Tuning a minibinder against a Streptomyces winged helix protein

The target, a Streptomyces winged helix-turn-helix protein or one domain of it: MALLLGQTRAAVLHTIAEHPGCSTKELAALVGIAPPSASEHATTLRAAQLIRTVRHRNTALHSPTTLGIALLNTPPSTAQV

The starting design, an 80-residue minibinder: NREKRRKKLIKELQKLAKQMKAKSKKYGKLLEATIKLLEDADEEFGKKIIKLLKKIAREAKKKDKEISDKILKVLEKLEQ

Structure prediction before any mutation:
């Protein structure tokens, strides 16, 4: 099963949150997609400020931001206060 | 059908984000990137992205209220 593009973006974010500091290759393997696709999803998530990427020894390592974690924990419906 | 309506509304959001980019590169780019996430999202993730887009649009009011209000109205339609 190809996780469809929409599910793939959510799976990529979730995977980065579960594996902070993962490389693009590791991300691709964990999600089950090609590395260029993982790179594109990471770029979009980074542009939306849901992950951050640092370079360590010429390797891009991805970690979730506080906003990315908060998004994953956001319920689909509005909670009353 | 519902999928075609959703695609039309997302297209409208993309146009509005482009207009916001002319007023604020920061908010315009952020909206564009986040709308791209919504474009591919399943229902559950999409609802979370819509809440994020609303937050961004409310912050963007300080740069352009008219464009931001239009974005918020489209997001409300997407929540149906």
């Amino acid at each position: 099963m190809a996780l469809l593009l929409g599910q793939t973006r959510a799976a990529v974010l979730h995977t980065i949150a579960e594996h902070p500091g993962c490389s693009t290759k590791e991300l691709a393997a964990l999600v089950g997609i090609a590395p260029p696709s993982a790179s594109e999803h990471a770029t979009t998530l980074r542009a939306a400020q849901l992950i951050r990427t640092v370079r360590h020894r010429n390797t891009a390592l991805h970690s979730p931001t506080t906003l990315g974690i908060a998004l994953l924990n956001t319920p689909p419906s509005t909670a009353q206060v | 059908n519902r999928e075609k309506r959703r695609k039309k509304l997302i297209k409208e959001l993309q146009k509005l984000a482009k207009q916001m980019k002319a007023k604020s590169k920061k908010y315009g780019k952020l909206l564009e990137a986040t709308i791209k996430l919504l474009e591919d999202a399943d229902e559950e993730f999409g609802k979370k992205i819509i809440k994020l887009l609303k937050k961004i649009a409310r912050e963007a009011k300080k740069k352009d209220k008219e464009i931001s209000d239009k974005i918020l109205k489209v997001l409300e339609k997407l929540e149906q």

The site combined helical target residues, including Arg9, Ala10, Leu13, Thr44, Leu45, Ala47, Ala48, Leu67, Leu71 and Leu72, with loop residues such as Gln49 and the stretch from Thr74 to Ser77. The binder faced it with its second and third helices. All structures and binding changes here were computed by a prediction model, not measured. Each candidate was made from, and compared with, the best design so far, called the parent sequence.

Candidate 1. Leu30→Val and Ala33→Ile changed the binder's second helix, where Leu30 lay against the target's Ala48 and Gln49, and Ala33 against Ala47 and Ala48. This variant was predicted to bind worse. It had no reliable docked position. Both new residues branch at the beta carbon, which helices tolerate poorly, but neither could be blamed individually.

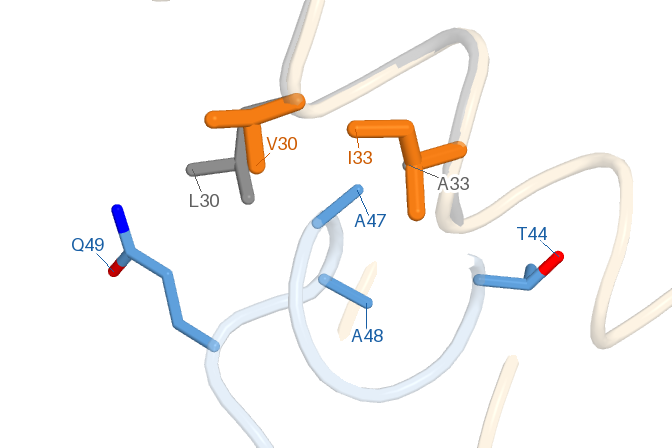
Leu30→Val and Ala33→Ile overlaid on the parent's pose near Thr44, Ala47, Ala48 and Gln49, with old side chains gray, new ones orange and target residues blue. In every panel, a dashed line is a polar contact in that particular model; only those that persist from model to model count as bonds in the text.

Candidate 2. Leu30→Ala, on its own, trimmed the side chain touching the target's Ala48 and Gln49. If tested, it would be expected to fall behind the parent sequence. The model could not place it with confidence. Alanine suits helices, so lost reach toward the target seemed the likelier cause.

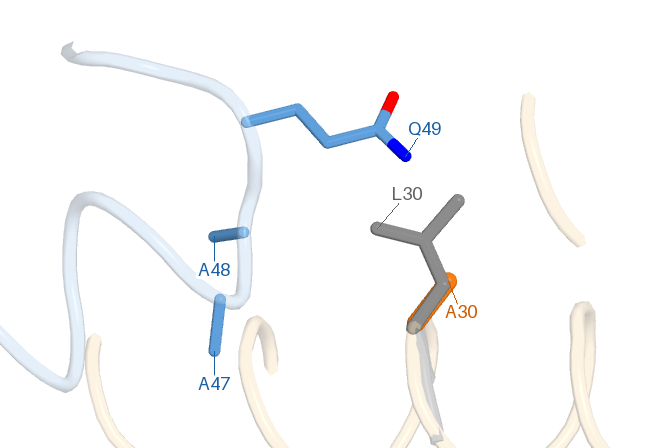
Leu30→Ala overlaid on the parent's pose, beside the target's Ala47, Ala48 and Gln49.

Candidate 3. Phe45→Val replaced the third-helix ring that rested on the target's Ala10, Leu13 and Leu71. The prediction was a less potent binder. Its placement was uncertain, but valine was probably too small to span that nonpolar patch.

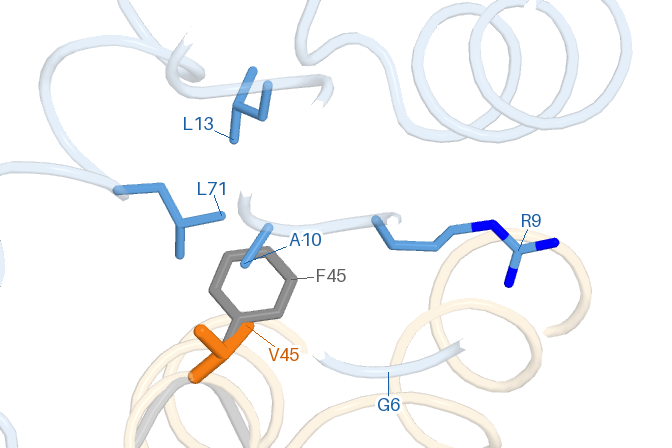
Phe45→Val overlaid on the parent's pose, near the target's Ala10, Leu13 and Leu71.

Candidate 4. Asp40→Glu lengthened the second-helix residue that formed a salt bridge with the target's Arg9. The variant probably bound worse, according to the model. No dependable complex emerged. Since the charge was unchanged, the pairing may have relied on aspartate's shorter reach.

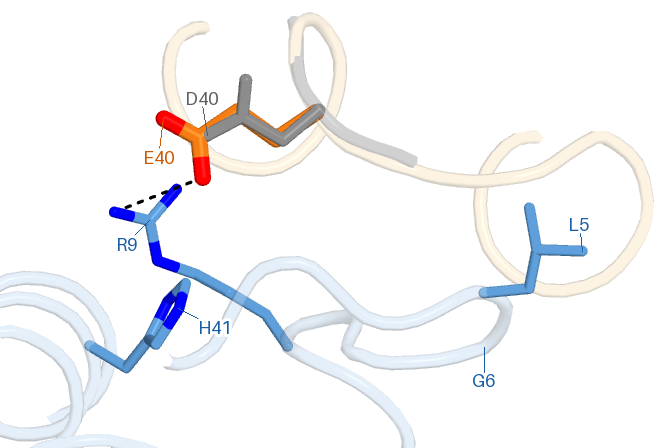
Asp40→Glu with the target's Leu5, Gly6, Arg9 and His41.

Candidate 5. Ala33→Val came with Ala41→Thr. Ala33 touched the target's Ala47 and Ala48, while Ala41, in a binder loop, had no consistent contact. The pair was expected to trail the parent sequence. The binding arrangement was unresolved. Valine may have crowded a close approach between helices, though the loop mutation could also have contributed.

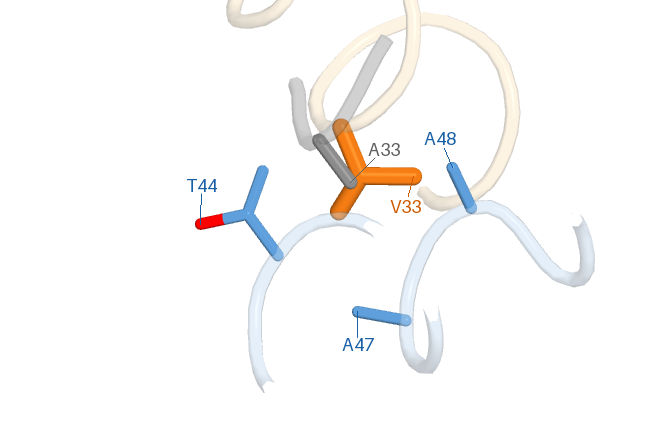
Ala33→Val beside the target's Thr44, Ala47 and Ala48.

Candidate 6. Leu37→Trp was paired with Asp42→Ser. Leu37, in the second helix, nestled against the target's Arg9, Thr44 and Leu45, and the loop residue Asp42 touched Gln7. Together they lowered the predicted potency. With no trustworthy pose, an oversized tryptophan was a plausible cause, but its effect could not be separated from the serine's.

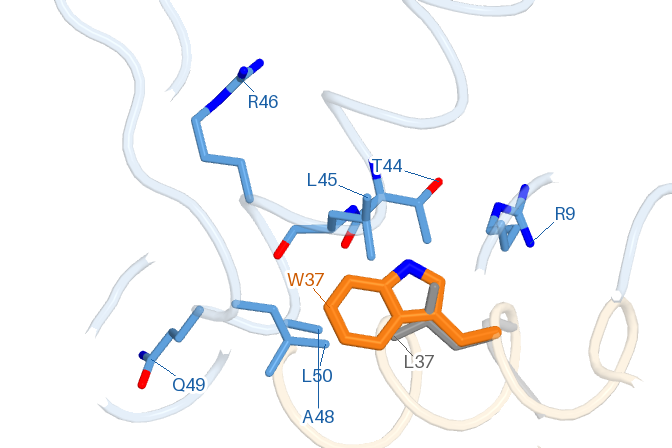
Leu37→Trp overlaid on the parent's pose, among the target's Arg9, Thr44, Leu45 and Leu50.

Candidate 7. Ala33→Ser added a hydroxyl to the small side chain facing the target's Ala47 and Ala48. Modelled binding was worse. The variant did not dock convincingly. Even a small polar group seemed unwelcome against those methyl groups, and serine also favors helices less than alanine does.

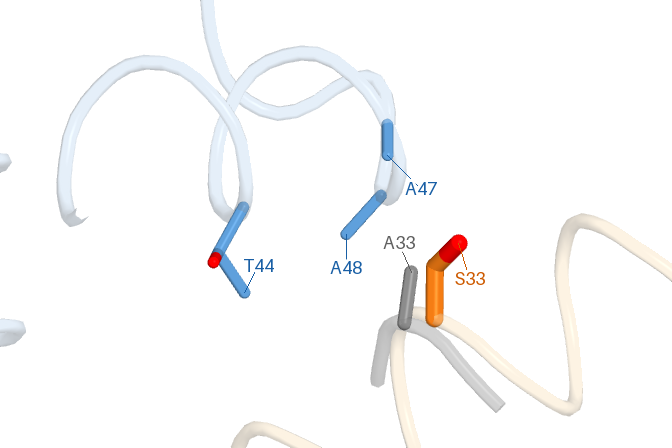
Ala33→Ser beside the target's Thr44, Ala47 and Ala48.

Candidate 8. Leu52→Ile reshaped a third-helix residue that leaned on the target's Leu67 and Leu71. In a test, it would be predicted to finish behind the parent sequence. Its contacts could not be read reliably. The two side chains are equal in size, so the shifted branch perhaps spoiled the fit or strained the helix.

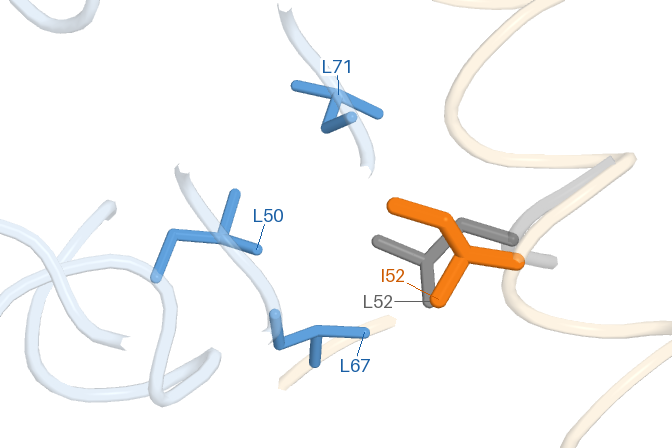
Leu52→Ile with the target's Leu50, Leu67 and Leu71.

Candidate 9. Phe45→Tyr put a hydroxyl on the ring covering the target's Ala10, Leu13 and Leu71. The model suggested a loss of potency. It settled on no clear pose. The patch may have offered the hydroxyl neither room nor a hydrogen-bonding partner.

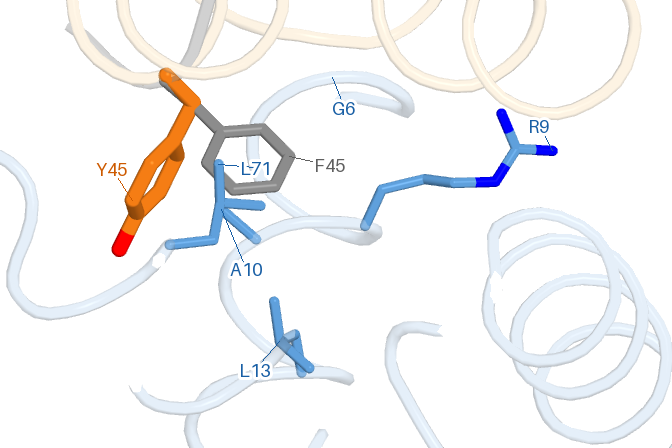
Phe45→Tyr overlaid on the parent's pose, near the target's Ala10, Leu13 and Leu71.

Candidate 10. Leu37→Met and Phe45→Glu altered the residue on the target's Arg9, Thr44 and Leu45, and the one on Ala10, Leu13 and Leu71. This variant was computed to bind worse. Its position on the target was doubtful. Burying a charge in the nonpolar patch was the obvious suspect, although methionine was never tried alone.

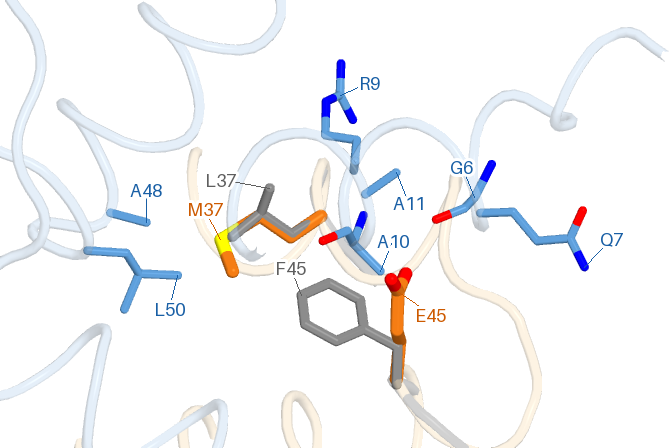
Leu37→Met and Phe45→Glu overlaid on the parent's pose, near the target's Arg9, Ala10, Ala48 and Leu50.

Candidate 11. Leu37→Ile moved the branch point of the side chain touching the target's Arg9, Thr44 and Leu45. If tested, it should come out far ahead, by the model's estimate, and it became the parent sequence. Ile37 met the same three residues, while the binder's Lys51 lost its contact with the target's Thr74. Those contacts did not explain the gain. Isoleucine's shape may simply have fitted the space more snugly.

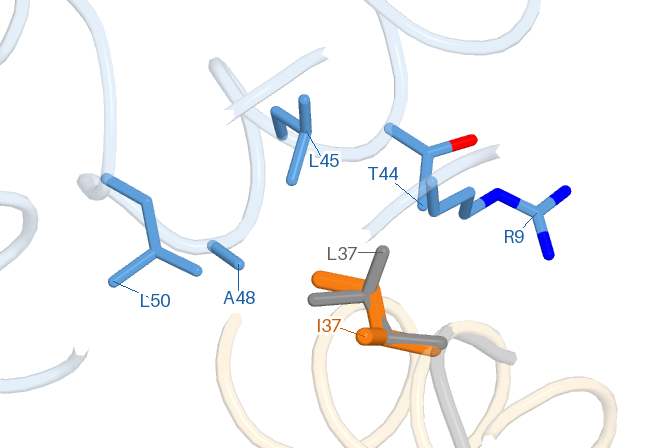
Leu37→Ile among the target's Arg9, Thr44, Leu45, Ala48 and Leu50.

Candidate 12. Glu44→Trp placed a large aromatic group in the third helix, where glutamate had rested on the target's Pro76. Predicted potency fell sharply. No credible docking was found. Aromatic rings often stack well on proline, but this one may have been too bulky, or the glutamate's charge may have mattered.

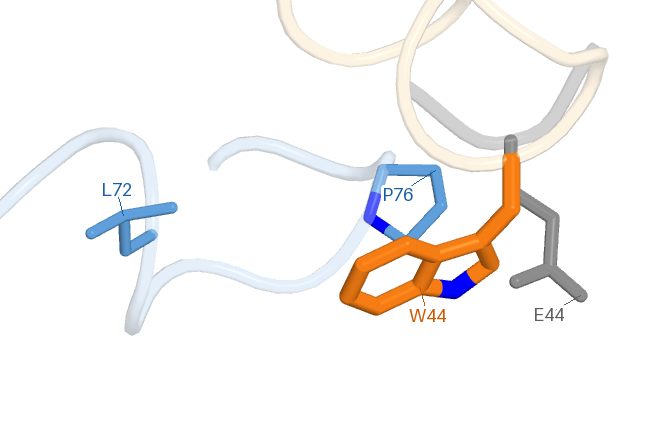
Glu44→Trp near the target's Leu72 and Pro76.

Candidate 13. Leu30→Arg came with Lys47→Gln. Leu30 lay against the target's Ala48 and Gln49, while Lys47, in the third helix, had no steady contact in this parent. The variant was predicted to bind better, and both mutations were carried forward. Arg30 kept both neighbors and added a hydrogen bond to the Ala48 backbone, and Gln47 formed one with the target's Ser77. Elsewhere, the binder's Asp40 gained packing against Arg9, and its Ile49 lost touch with Leu71. Either new hydrogen bond could have helped.

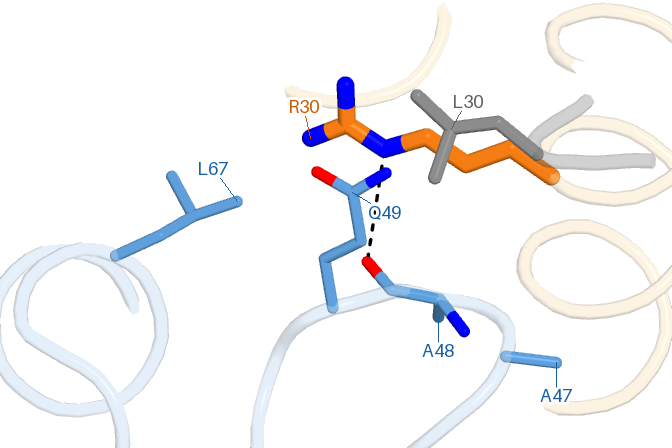
Leu30→Arg beside the target's Ala47, Ala48, Gln49 and Leu67.

Candidate 14. Ile37→Leu restored the original residue at the position facing the target's Arg9, Thr44 and Leu45. It was expected to land far behind the parent sequence. Leucine touched the same three residues, but the binder's Asp40 lost its packing on Arg9, and its Lys36 came close to that same positively charged residue. Isoleucine may therefore have helped by keeping the surroundings of Arg9 well arranged.

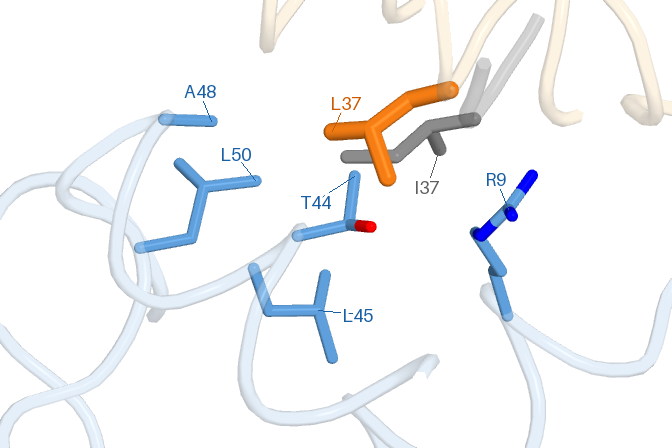
Ile37→Leu among the target's Arg9, Thr44, Leu45, Ala48 and Leu50.

Candidate 15. Arg30→Lys kept the charge of a residue that touched the target's Ala48 and Gln49 and hydrogen-bonded to the Ala48 backbone. The model indicated a much less potent binder. Lys30 touched and hydrogen-bonded to Gln49 but lost Ala48 entirely, and the binder's Asp40 again lost its packing on Arg9. Positive charge was apparently not enough, and arginine's longer reach and broad, flat tip probably mattered.

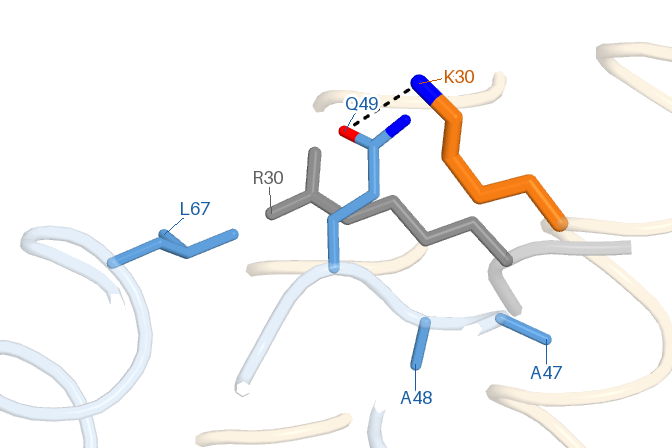
Arg30→Lys beside the target's Ala47, Ala48, Gln49 and Leu67.

Candidate 16. Lys48→Arg changed a third-helix residue that lay on the target's Leu71 and Thr74 and hydrogen-bonded to the backbone of Leu72 and Thr74. The variant was computed to bind better and became the parent sequence. Arg48 kept those interactions, added a hydrogen bond to the Leu71 backbone and reached Pro76. The binder's Ile49 also regained Leu71. With several hydrogen-bond donors, arginine seemed well suited to the carbonyls exposed where the target's helix ended.

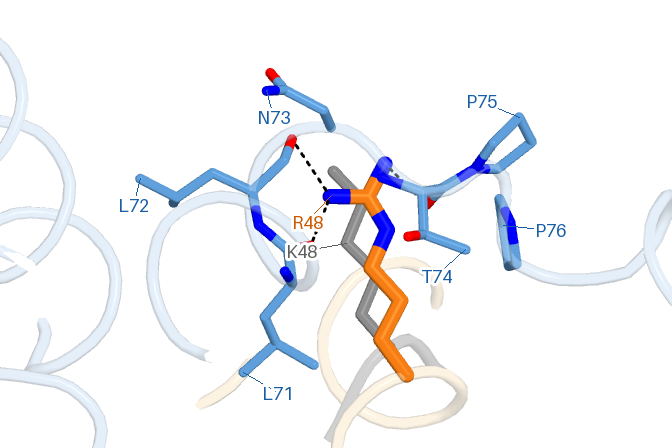
Lys48→Arg with the target's residues from Leu71 to Pro76.

Candidate 17. Arg48→Tyr swapped out the side chain that bonded to the backbone of the target's Leu71, Leu72 and Thr74 and touched Pro76. If tested, it would be expected to fall far behind the parent sequence. The model gave it no secure placement. A stiff ring with one hydroxyl presumably could not replace that network of hydrogen bonds.

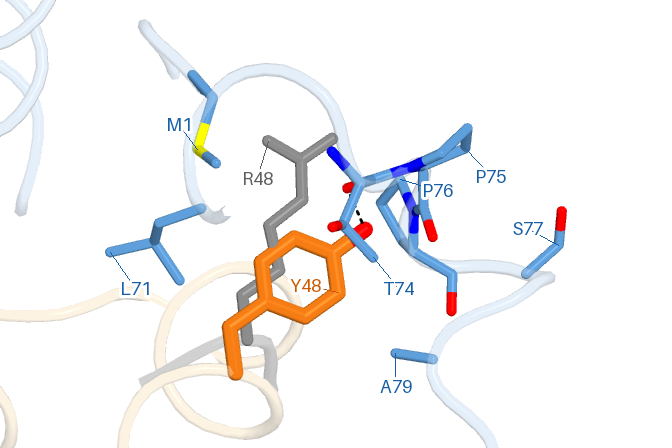
Arg48→Tyr near the target's Leu71, Thr74, Pro75, Pro76 and Ser77.

The best design overall was candidate 16: NREKRRKKLIKELQKLAKQMKAKSKKYGKRLEATIKILEDADEEFGQRIIKLLKKIAREAKKKDKEISDKILKVLEKLEQ

It carried Leu30→Arg, Leu37→Ile, Lys47→Gln and Lys48→Arg, and was predicted to bind far better than the starting design, with a confidently modelled interface. In that complex, Arg30 hydrogen-bonded to the target's Gln49 rather than to the Ala48 backbone. Gln47 had no steady contact, so its contribution remained uncertain.

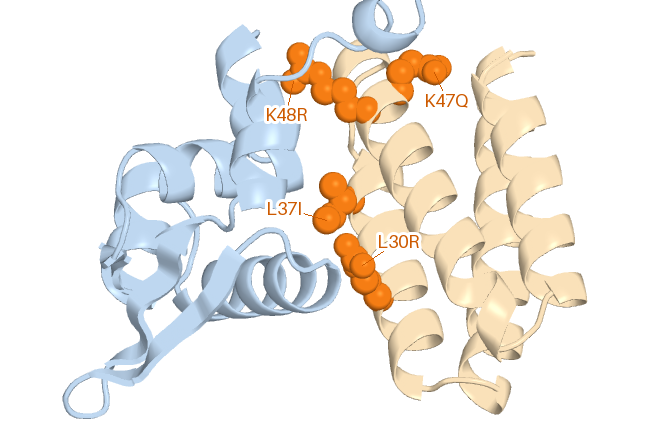
The whole final complex, with the target pale blue, the binder pale orange and the side chains that differ from the start as orange spheres.

For this target, the predictions favored a closely fitted nonpolar center with an arginine at either side. In the center, the binder did best with isoleucine at 37 against the target's Arg9, Thr44 and Leu45, alanine at 33 against Ala47 and Ala48, phenylalanine at 45 on Ala10 and Leu71, and leucine at 52 on Leu67. Around it, the model preferred arginine at 30 for the target's Ala48 and Gln49, arginine at 48 for the backbone of Leu71, Leu72 and Thr74, aspartate at 40 for Arg9, and glutamate at 44 beside Pro76.

The predictions argued against short side chains at binder position 30, added polarity at 33 or 45, a small residue at 45, and the bulky aromatics tried at 44 and 48. They also warned against treating similar residues as interchangeable: leucine and isoleucine, lysine and arginine, and aspartate and glutamate all differed in predicted binding here.